User: What is the target, and what is its site like?

Model: It is a fibronectin-binding protein from Rhodobacterales, possibly a single domain. The site consists of beta strands and adjoining loops. All structures and outcomes here are computed, with each effect inferred by comparing modelled interfaces rather than by experiment.

User: The target sequence is: MTHPFPTRREVLGSLLAAAVFAGAAAAQSISGSYRAEGRNPDGSTYSGTVQINDNGGVVEMNWQVGAQAYAGTGTRNGDVVWVDWGDTYPVVYVRMPSGELHGTWSNGRALERLIP

The starting design, a helical minibinder of 83 residues, is: QEDLEEFIELASEALEEYNEDAAEQIKEFAYFLKEGGASPSNIATAMYELFVNYLKPDKDDEDVKEILEYFKELLEKFLKENQ

Each candidate is compared with the reference, the best design so far. Edited residues are the binder's, and the residues they touch are the target's. What does methionine in place of Phe29, in helix 2, do?

Model: The start has no reliable pose, so its contacts are unknown. Predicted affinity is lower, and the binder remains unplaced.

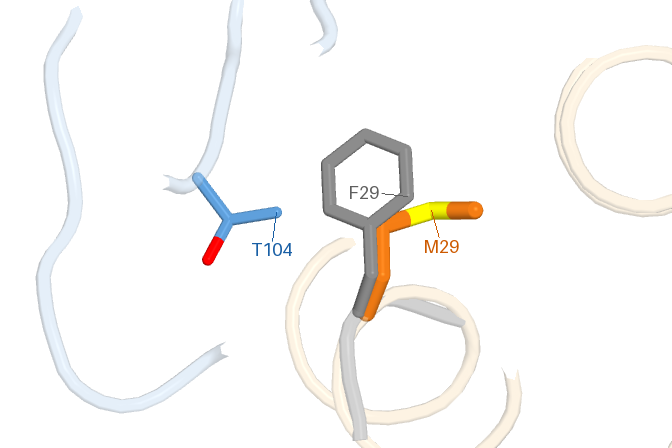
Methionine in place of Phe29, with target Thr104; old side chains are gray, new ones orange and target residues blue. These views use one predicted model apiece and draw its polar contacts as dashes; the discussion ignores those that don't recur across predictions.

User: What about leucine in place of Phe32, valine in place of Asn42, aspartate in place of Glu49 and leucine in place of Lys72?

Model: Together they are predicted to diminish binding, with no settled pose to explain why.

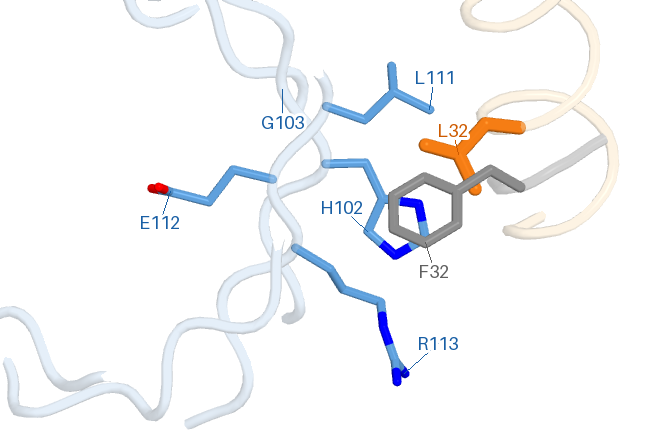
Leucine in place of Phe32, with target His102 and Leu111.

User: And tyrosine in place of Leu33, glutamate in place of Asn53 and tryptophan in place of Tyr54?

Model: Predicted affinity is lower, and the pose stays uncertain.

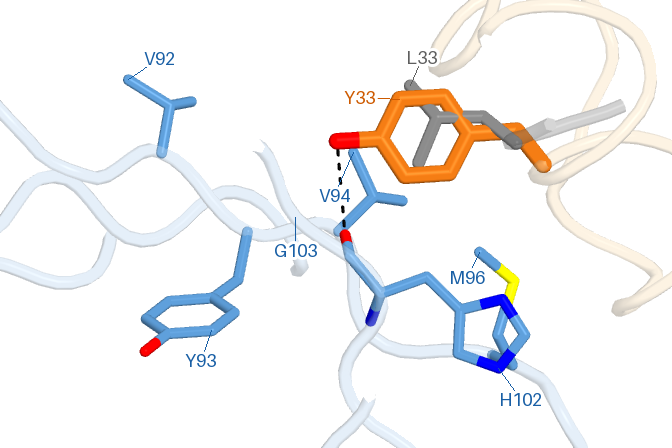
Tyrosine in place of Leu33, with target Val94 and His102.

User: Aspartate in place of Glu28?

Model: Predicted affinity is about the same. The shorter acid brings no definite pose.

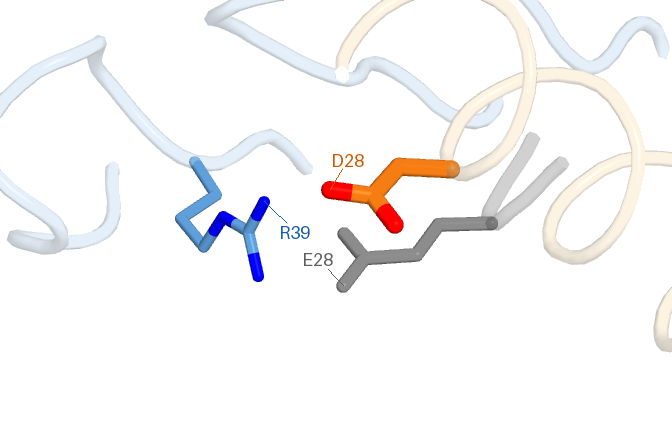
Aspartate in place of Glu28, with target Arg39.

User: Isoleucine in place of Ala38, in a loop?

Model: This is predicted to diminish binding, again without trustworthy contacts.

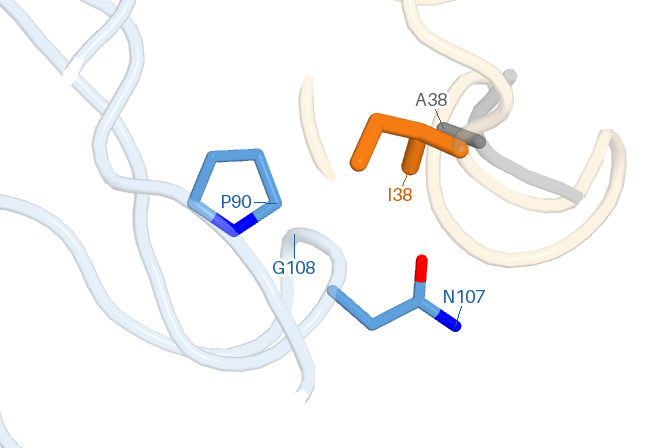
Isoleucine in place of Ala38, with target Pro90 and Asn107.

User: Methionine in place of Tyr54, in helix 3?

Model: Predicted affinity is far higher, making this the reference. A credible pose appears, with Met54 against target Asn107. A slim, flexible chain probably fits beside that loop better than a rigid ring.

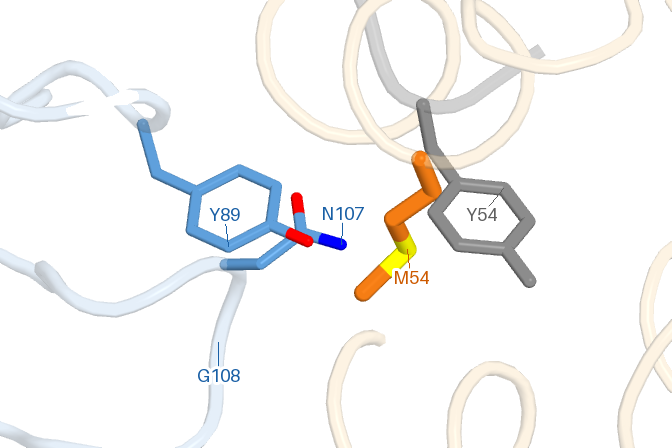
Methionine in place of Tyr54, with target Tyr89 and Asn107.

User: Consider serine in place of Glu28, leucine in place of Phe32, serine in place of Ala46 and glutamate in place of Asn53.

Model: Glu28 forms a salt bridge with Arg39 and touches Leu111. Phe32 lies against His102, Leu111, Glu112 and Arg113. Ala46 grazes Val80, Val92 and Val94, while Asn53 meets Trp82 and Pro90. Predicted affinity is far lower, and the pose dissolves. Removing both a charge pair and a broad ring may be responsible.

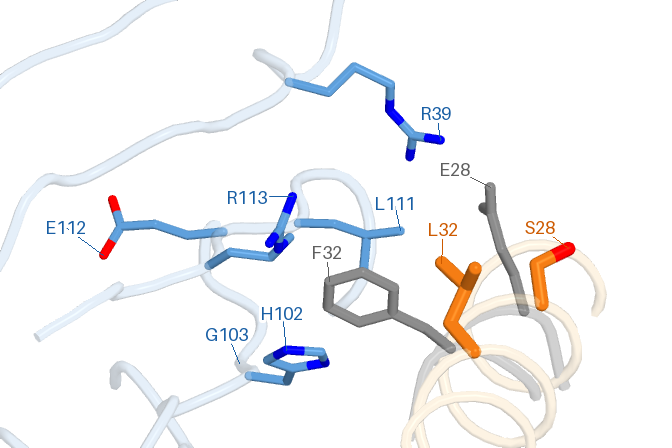
Leucine in place of Phe32 and serine in place of Glu28, with target Arg39 and Leu111.

User: What of lysine in place of Gln25, arginine in place of Leu33, serine in place of Gly37 and leucine in place of Ala46?

Model: Gln25 touches Gly108 and Arg109, Leu33 covers Val94 and His102, Gly37 brushes Met96 and Pro97, and Ala46 skims the valines. The set is predicted to diminish binding sharply, leaving no dependable pose. Positive charge beside target Arg109 or Val94 could contribute.

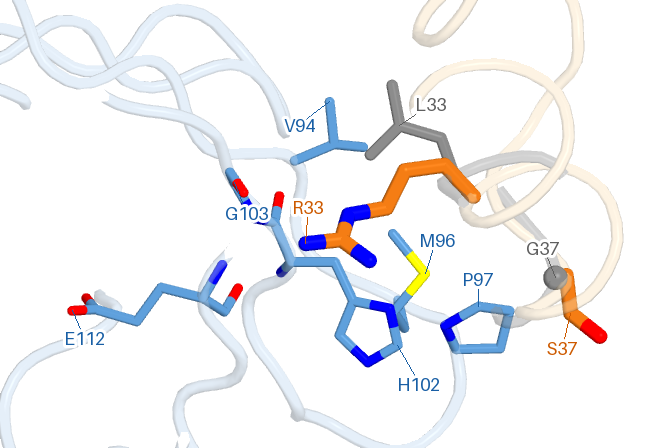
Arginine in place of Leu33 and serine in place of Gly37, with target Val94 and Met96.

User: Lysine in place of Glu49, which rests on Trp82?

Model: It is predicted to boost binding and joins the reference. Lys49 keeps Trp82 and adds Val80, which binder Asn42 now reaches too. Lysine's longer hydrocarbon stem plausibly suits this nonpolar patch.

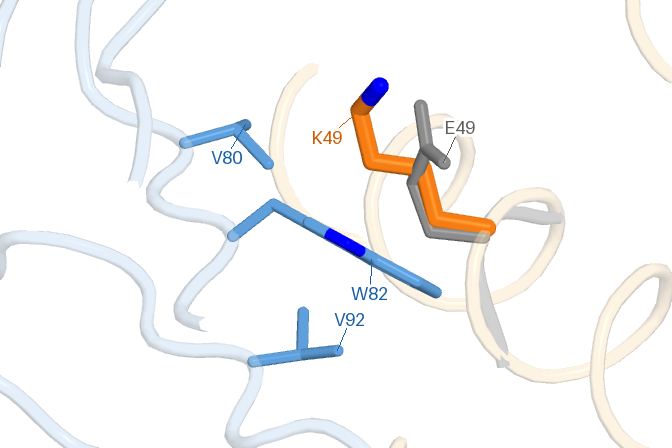
Lysine in place of Glu49, with target Val80 and Trp82.

User: How about tryptophan in place of Glu28, tyrosine in place of Gly36, threonine in place of Leu50 and lysine in place of Asn53?

Model: Glu28 pairs with Arg39, Gly36 grazes Met96, Pro97 and His102, Leu50 contacts Thr104 and Asn107, and Asn53 meets Trp82 and Pro90. Predicted affinity is much lower. The binder docks differently: Trp28 moves to Thr104 and Gly108, Thr50 hydrogen-bonds to Trp82, and Lys53 pairs with Asp84. These new contacts apparently cannot replace the old fit.

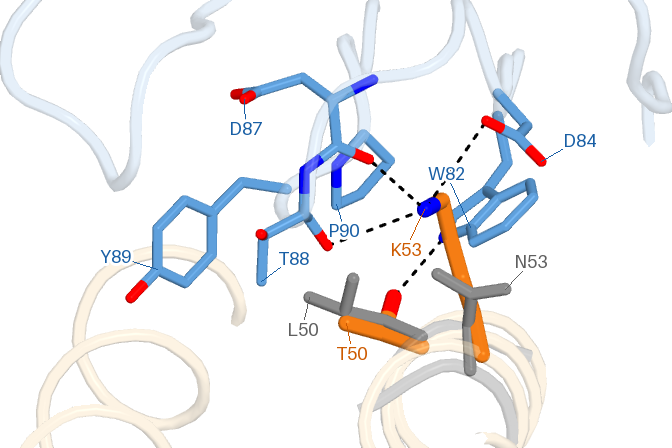
Lysine in place of Asn53 and threonine in place of Leu50, with target Trp82 and Asp84.

User: Leucine in place of Phe32 alone, where the ring spans His102 and Leu111 through Arg113?

Model: Predicted affinity is lower. Leu32 only brushes Leu111, and binder Glu28 loses its salt bridge. Leucine seems too small to cover this patch.

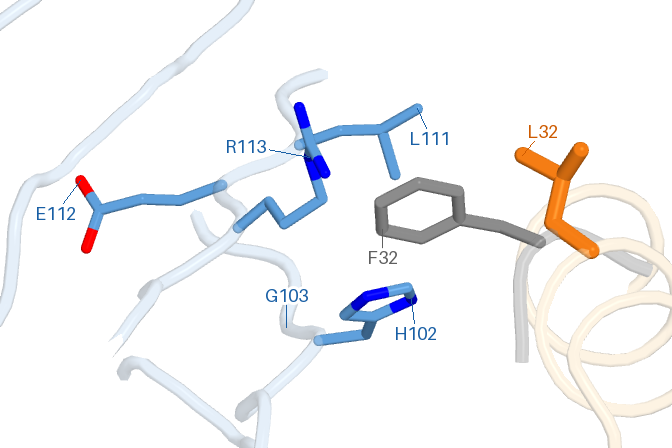
Leucine in place of Phe32, with target His102, Leu111 and Arg113.

User: Leucine in place of Phe29, which sits on Val92, Gly103 and Thr104?

Model: The edit is predicted to diminish binding greatly. Leu29 retains only Thr104. Glycine leaves the target's backbone exposed, and a flat ring likely covers it better than an aliphatic chain.

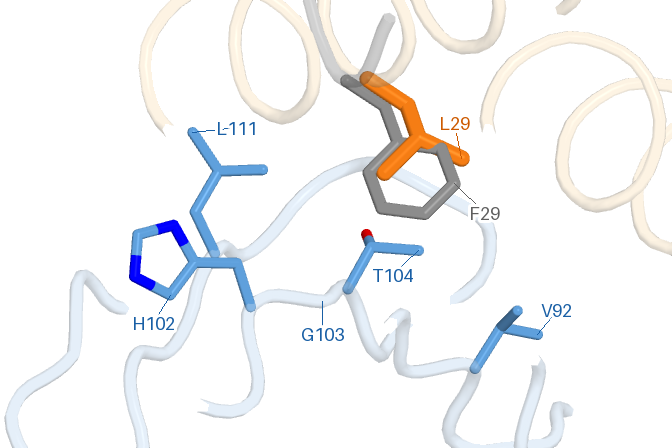
Leucine in place of Phe29, with target Val92, Gly103 and Thr104.

User: Valine in place of Phe32, on the His102 and Leu111 patch?

Model: Predicted affinity is far lower. Val32 scarcely reaches Leu111, and binder Phe29 moves off Val92 toward the vacated patch. Shrinking one ring appears to unsettle the other.

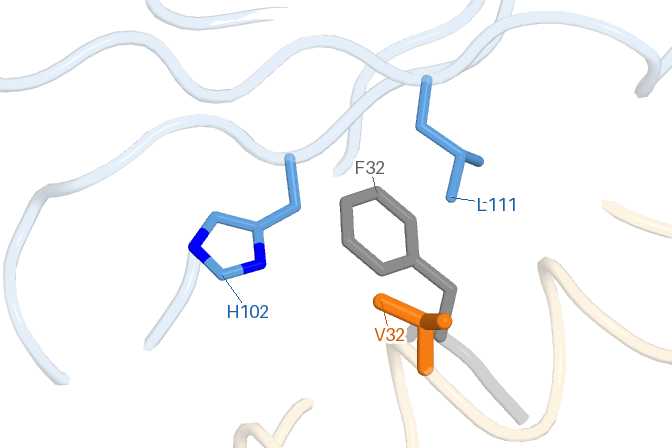
Valine in place of Phe32, with target His102 and Leu111.

User: Lysine in place of Glu2, glycine in place of Ala46 and glycine in place of Asn53?

Model: Glu2 has no lasting contact, Ala46 skims the valines, and Asn53 touches Trp82 and Pro90. Predicted affinity is higher, so all three enter the reference. Lys2 stays clear, and both glycines touch lightly. Binder Lys49 trades Val80 and Trp82 for Val92, Leu50 gains Gly108, and Pro57 gains Tyr89. Less bulk may let helix 3 settle, though no edit is isolated.

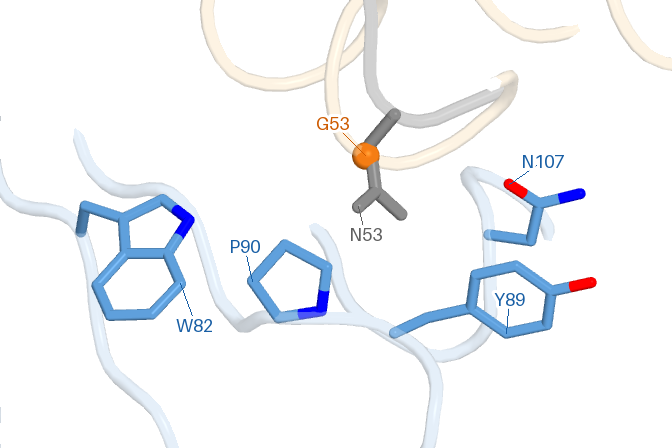
Glycine in place of Asn53, with target Tyr89 and Pro90.

User: Aspartate in place of Gln25, tyrosine in place of Thr45 and asparagine in place of Lys56?

Model: Gln25 meets Gly108 and Arg109, Thr45 rests on Val80, and Lys56 grazes Thr88. Predicted affinity is essentially unchanged, so the reference stands. Asp25 adds a salt bridge to Arg109, Tyr45 keeps Val80, and Asn56 lets go. Water may weaken the new charge pair, or the edits may offset each other.

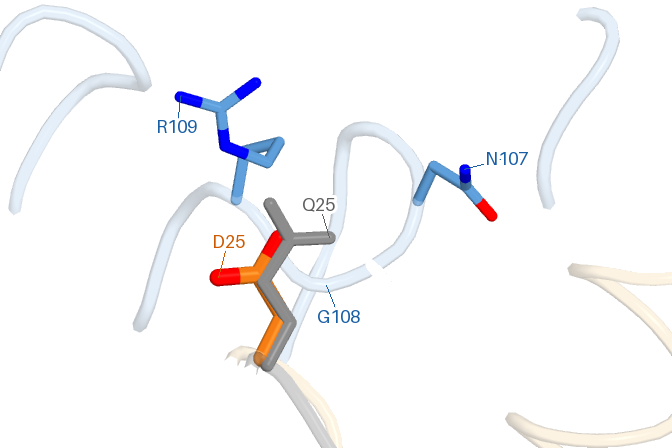
Aspartate in place of Gln25, with target Gly108 and Arg109.

User: Tryptophan in place of Phe32, alanine in place of Gly46 and glutamate in place of Asp60?

Model: Phe32 fills its usual patch, Gly46 skims the valines, and Asp60 has no steady partner. The trio is predicted to diminish binding. Trp32 misses Glu112, while binder Glu28 loses Leu111 and Leu50 loses Gly108. Added bulk at either 32 or 46 could be the cause.

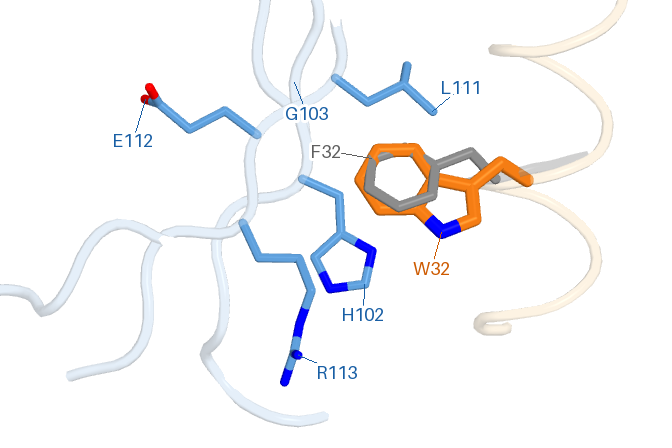
Tryptophan in place of Phe32, with target His102 and Leu111.

User: Phenylalanine in place of Gln25, isoleucine in place of Leu33 and phenylalanine in place of Met54?

Model: The old residues touch Gly108 and Arg109, Val94 and His102, and Asn107, respectively. Predicted affinity is far lower, and no convincing pose remains. A ring at 54 may again fit poorly, but the other edits could share the blame.

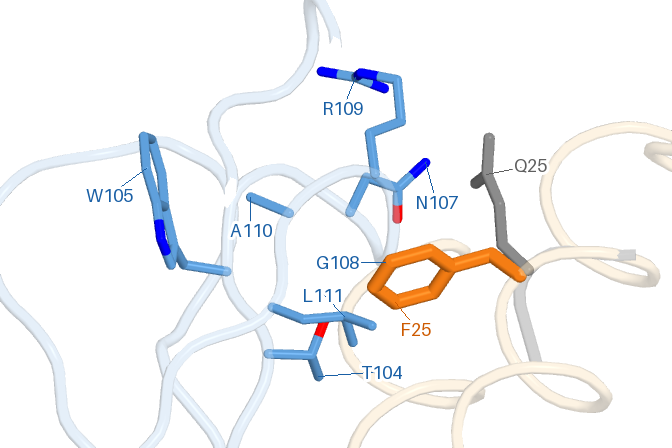
Phenylalanine in place of Gln25, with target Asn107, Gly108 and Arg109.

User: Glutamate in place of Asp21, asparagine in place of Gln25, isoleucine in place of Phe51 and alanine in place of Lys56?

Model: Asp21 and Phe51 lack steady contacts, Gln25 meets Gly108 and Arg109, and Lys56 grazes Thr88. These edits are predicted to boost binding and are carried forward. Glu21 reaches Arg109, and Asn25 hydrogen-bonds to Asn107's backbone while touching Gly108. Ile51 and Ala56 stay off the target. A closer grip on this loop may explain the gain, though credit cannot be divided.

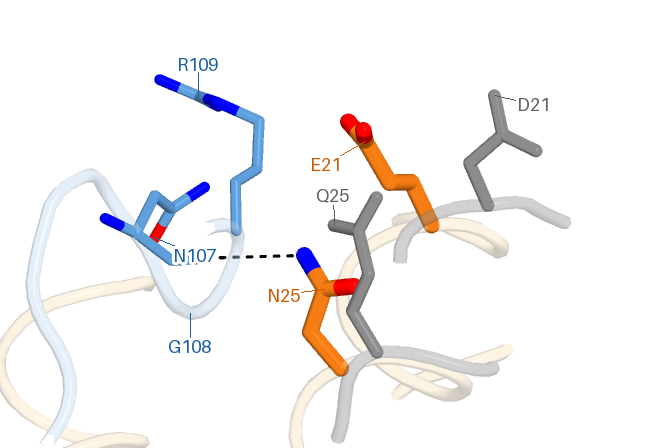
Asparagine in place of Gln25 and glutamate in place of Asp21, with target Asn107 and Arg109.

User: Leucine in place of Gly37, which brushes Met96 and Pro97?

Model: Predicted affinity is much lower. The pose shifts, and Leu37 only grazes Pro97. Binder Glu21 gains a salt bridge with Arg109, but Phe32 loses Glu112 and Arg113, and Lys49 loses Val92. The binder's loop may need glycine's small size or backbone freedom.

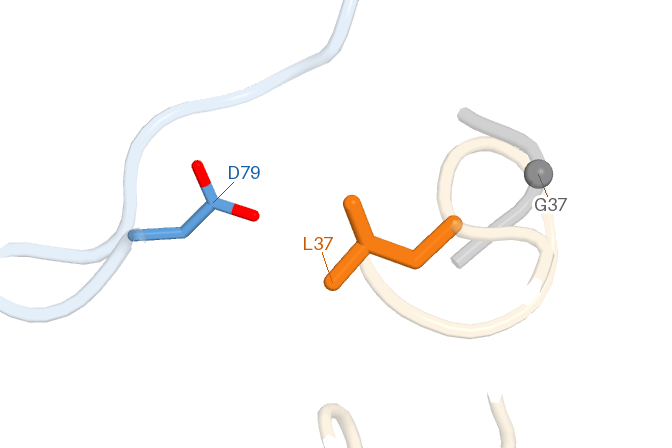
Leucine in place of Gly37, with target Asp79.

User: Which design is best overall?

Model: It is the current reference, carrying Lys2, Glu21, Asn25, Gly46, Lys49, Ile51, Gly53, Met54 and Ala56. Its interface is confidently modelled, and its predicted affinity is far higher than the start's.

Its sequence is: QKDLEEFIELASEALEEYNEEAAENIKEFAYFLKEGGASPSNIATGMYKLIVGMLAPDKDDEDVKEILEYFKELLEKFLKENQ

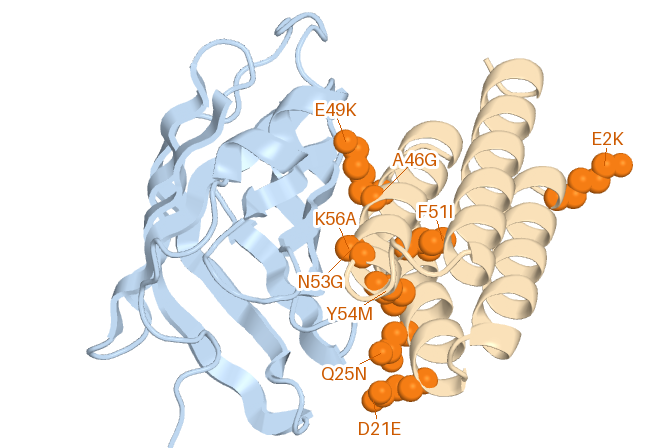
The final complex, with the target pale blue, the binder pale orange and changed side chains as orange spheres.

User: What does this target want from a binder?

Model: The predictions favor two helices laid across its strands. On helix 2, Phe29 covers target Val92, Gly103 and Thr104, while Phe32 covers His102 and Leu111 through Arg113. Nonpolar Leu33 sits on Val94, and acidic Glu28 pairs with Arg39.

On helix 3, they favor flexible methionine at 54 against target Asn107 and lysine at 49 over Val92. Binder Leu50 rests on Thr104 and Gly108, Thr45 on Val80, and Asn42 hydrogen-bonds to Asp79. With less certainty, since they come from grouped edits, they favor glycines at binder positions 46 and 53, glutamate at 21 and a short amide at 25.

They disfavor aliphatic replacements for Phe29 or Phe32, bulk at binder position 37 and probably rings at 54. Extra salt bridges do not by themselves ensure higher predicted affinity; preserving the central packing appears to matter more.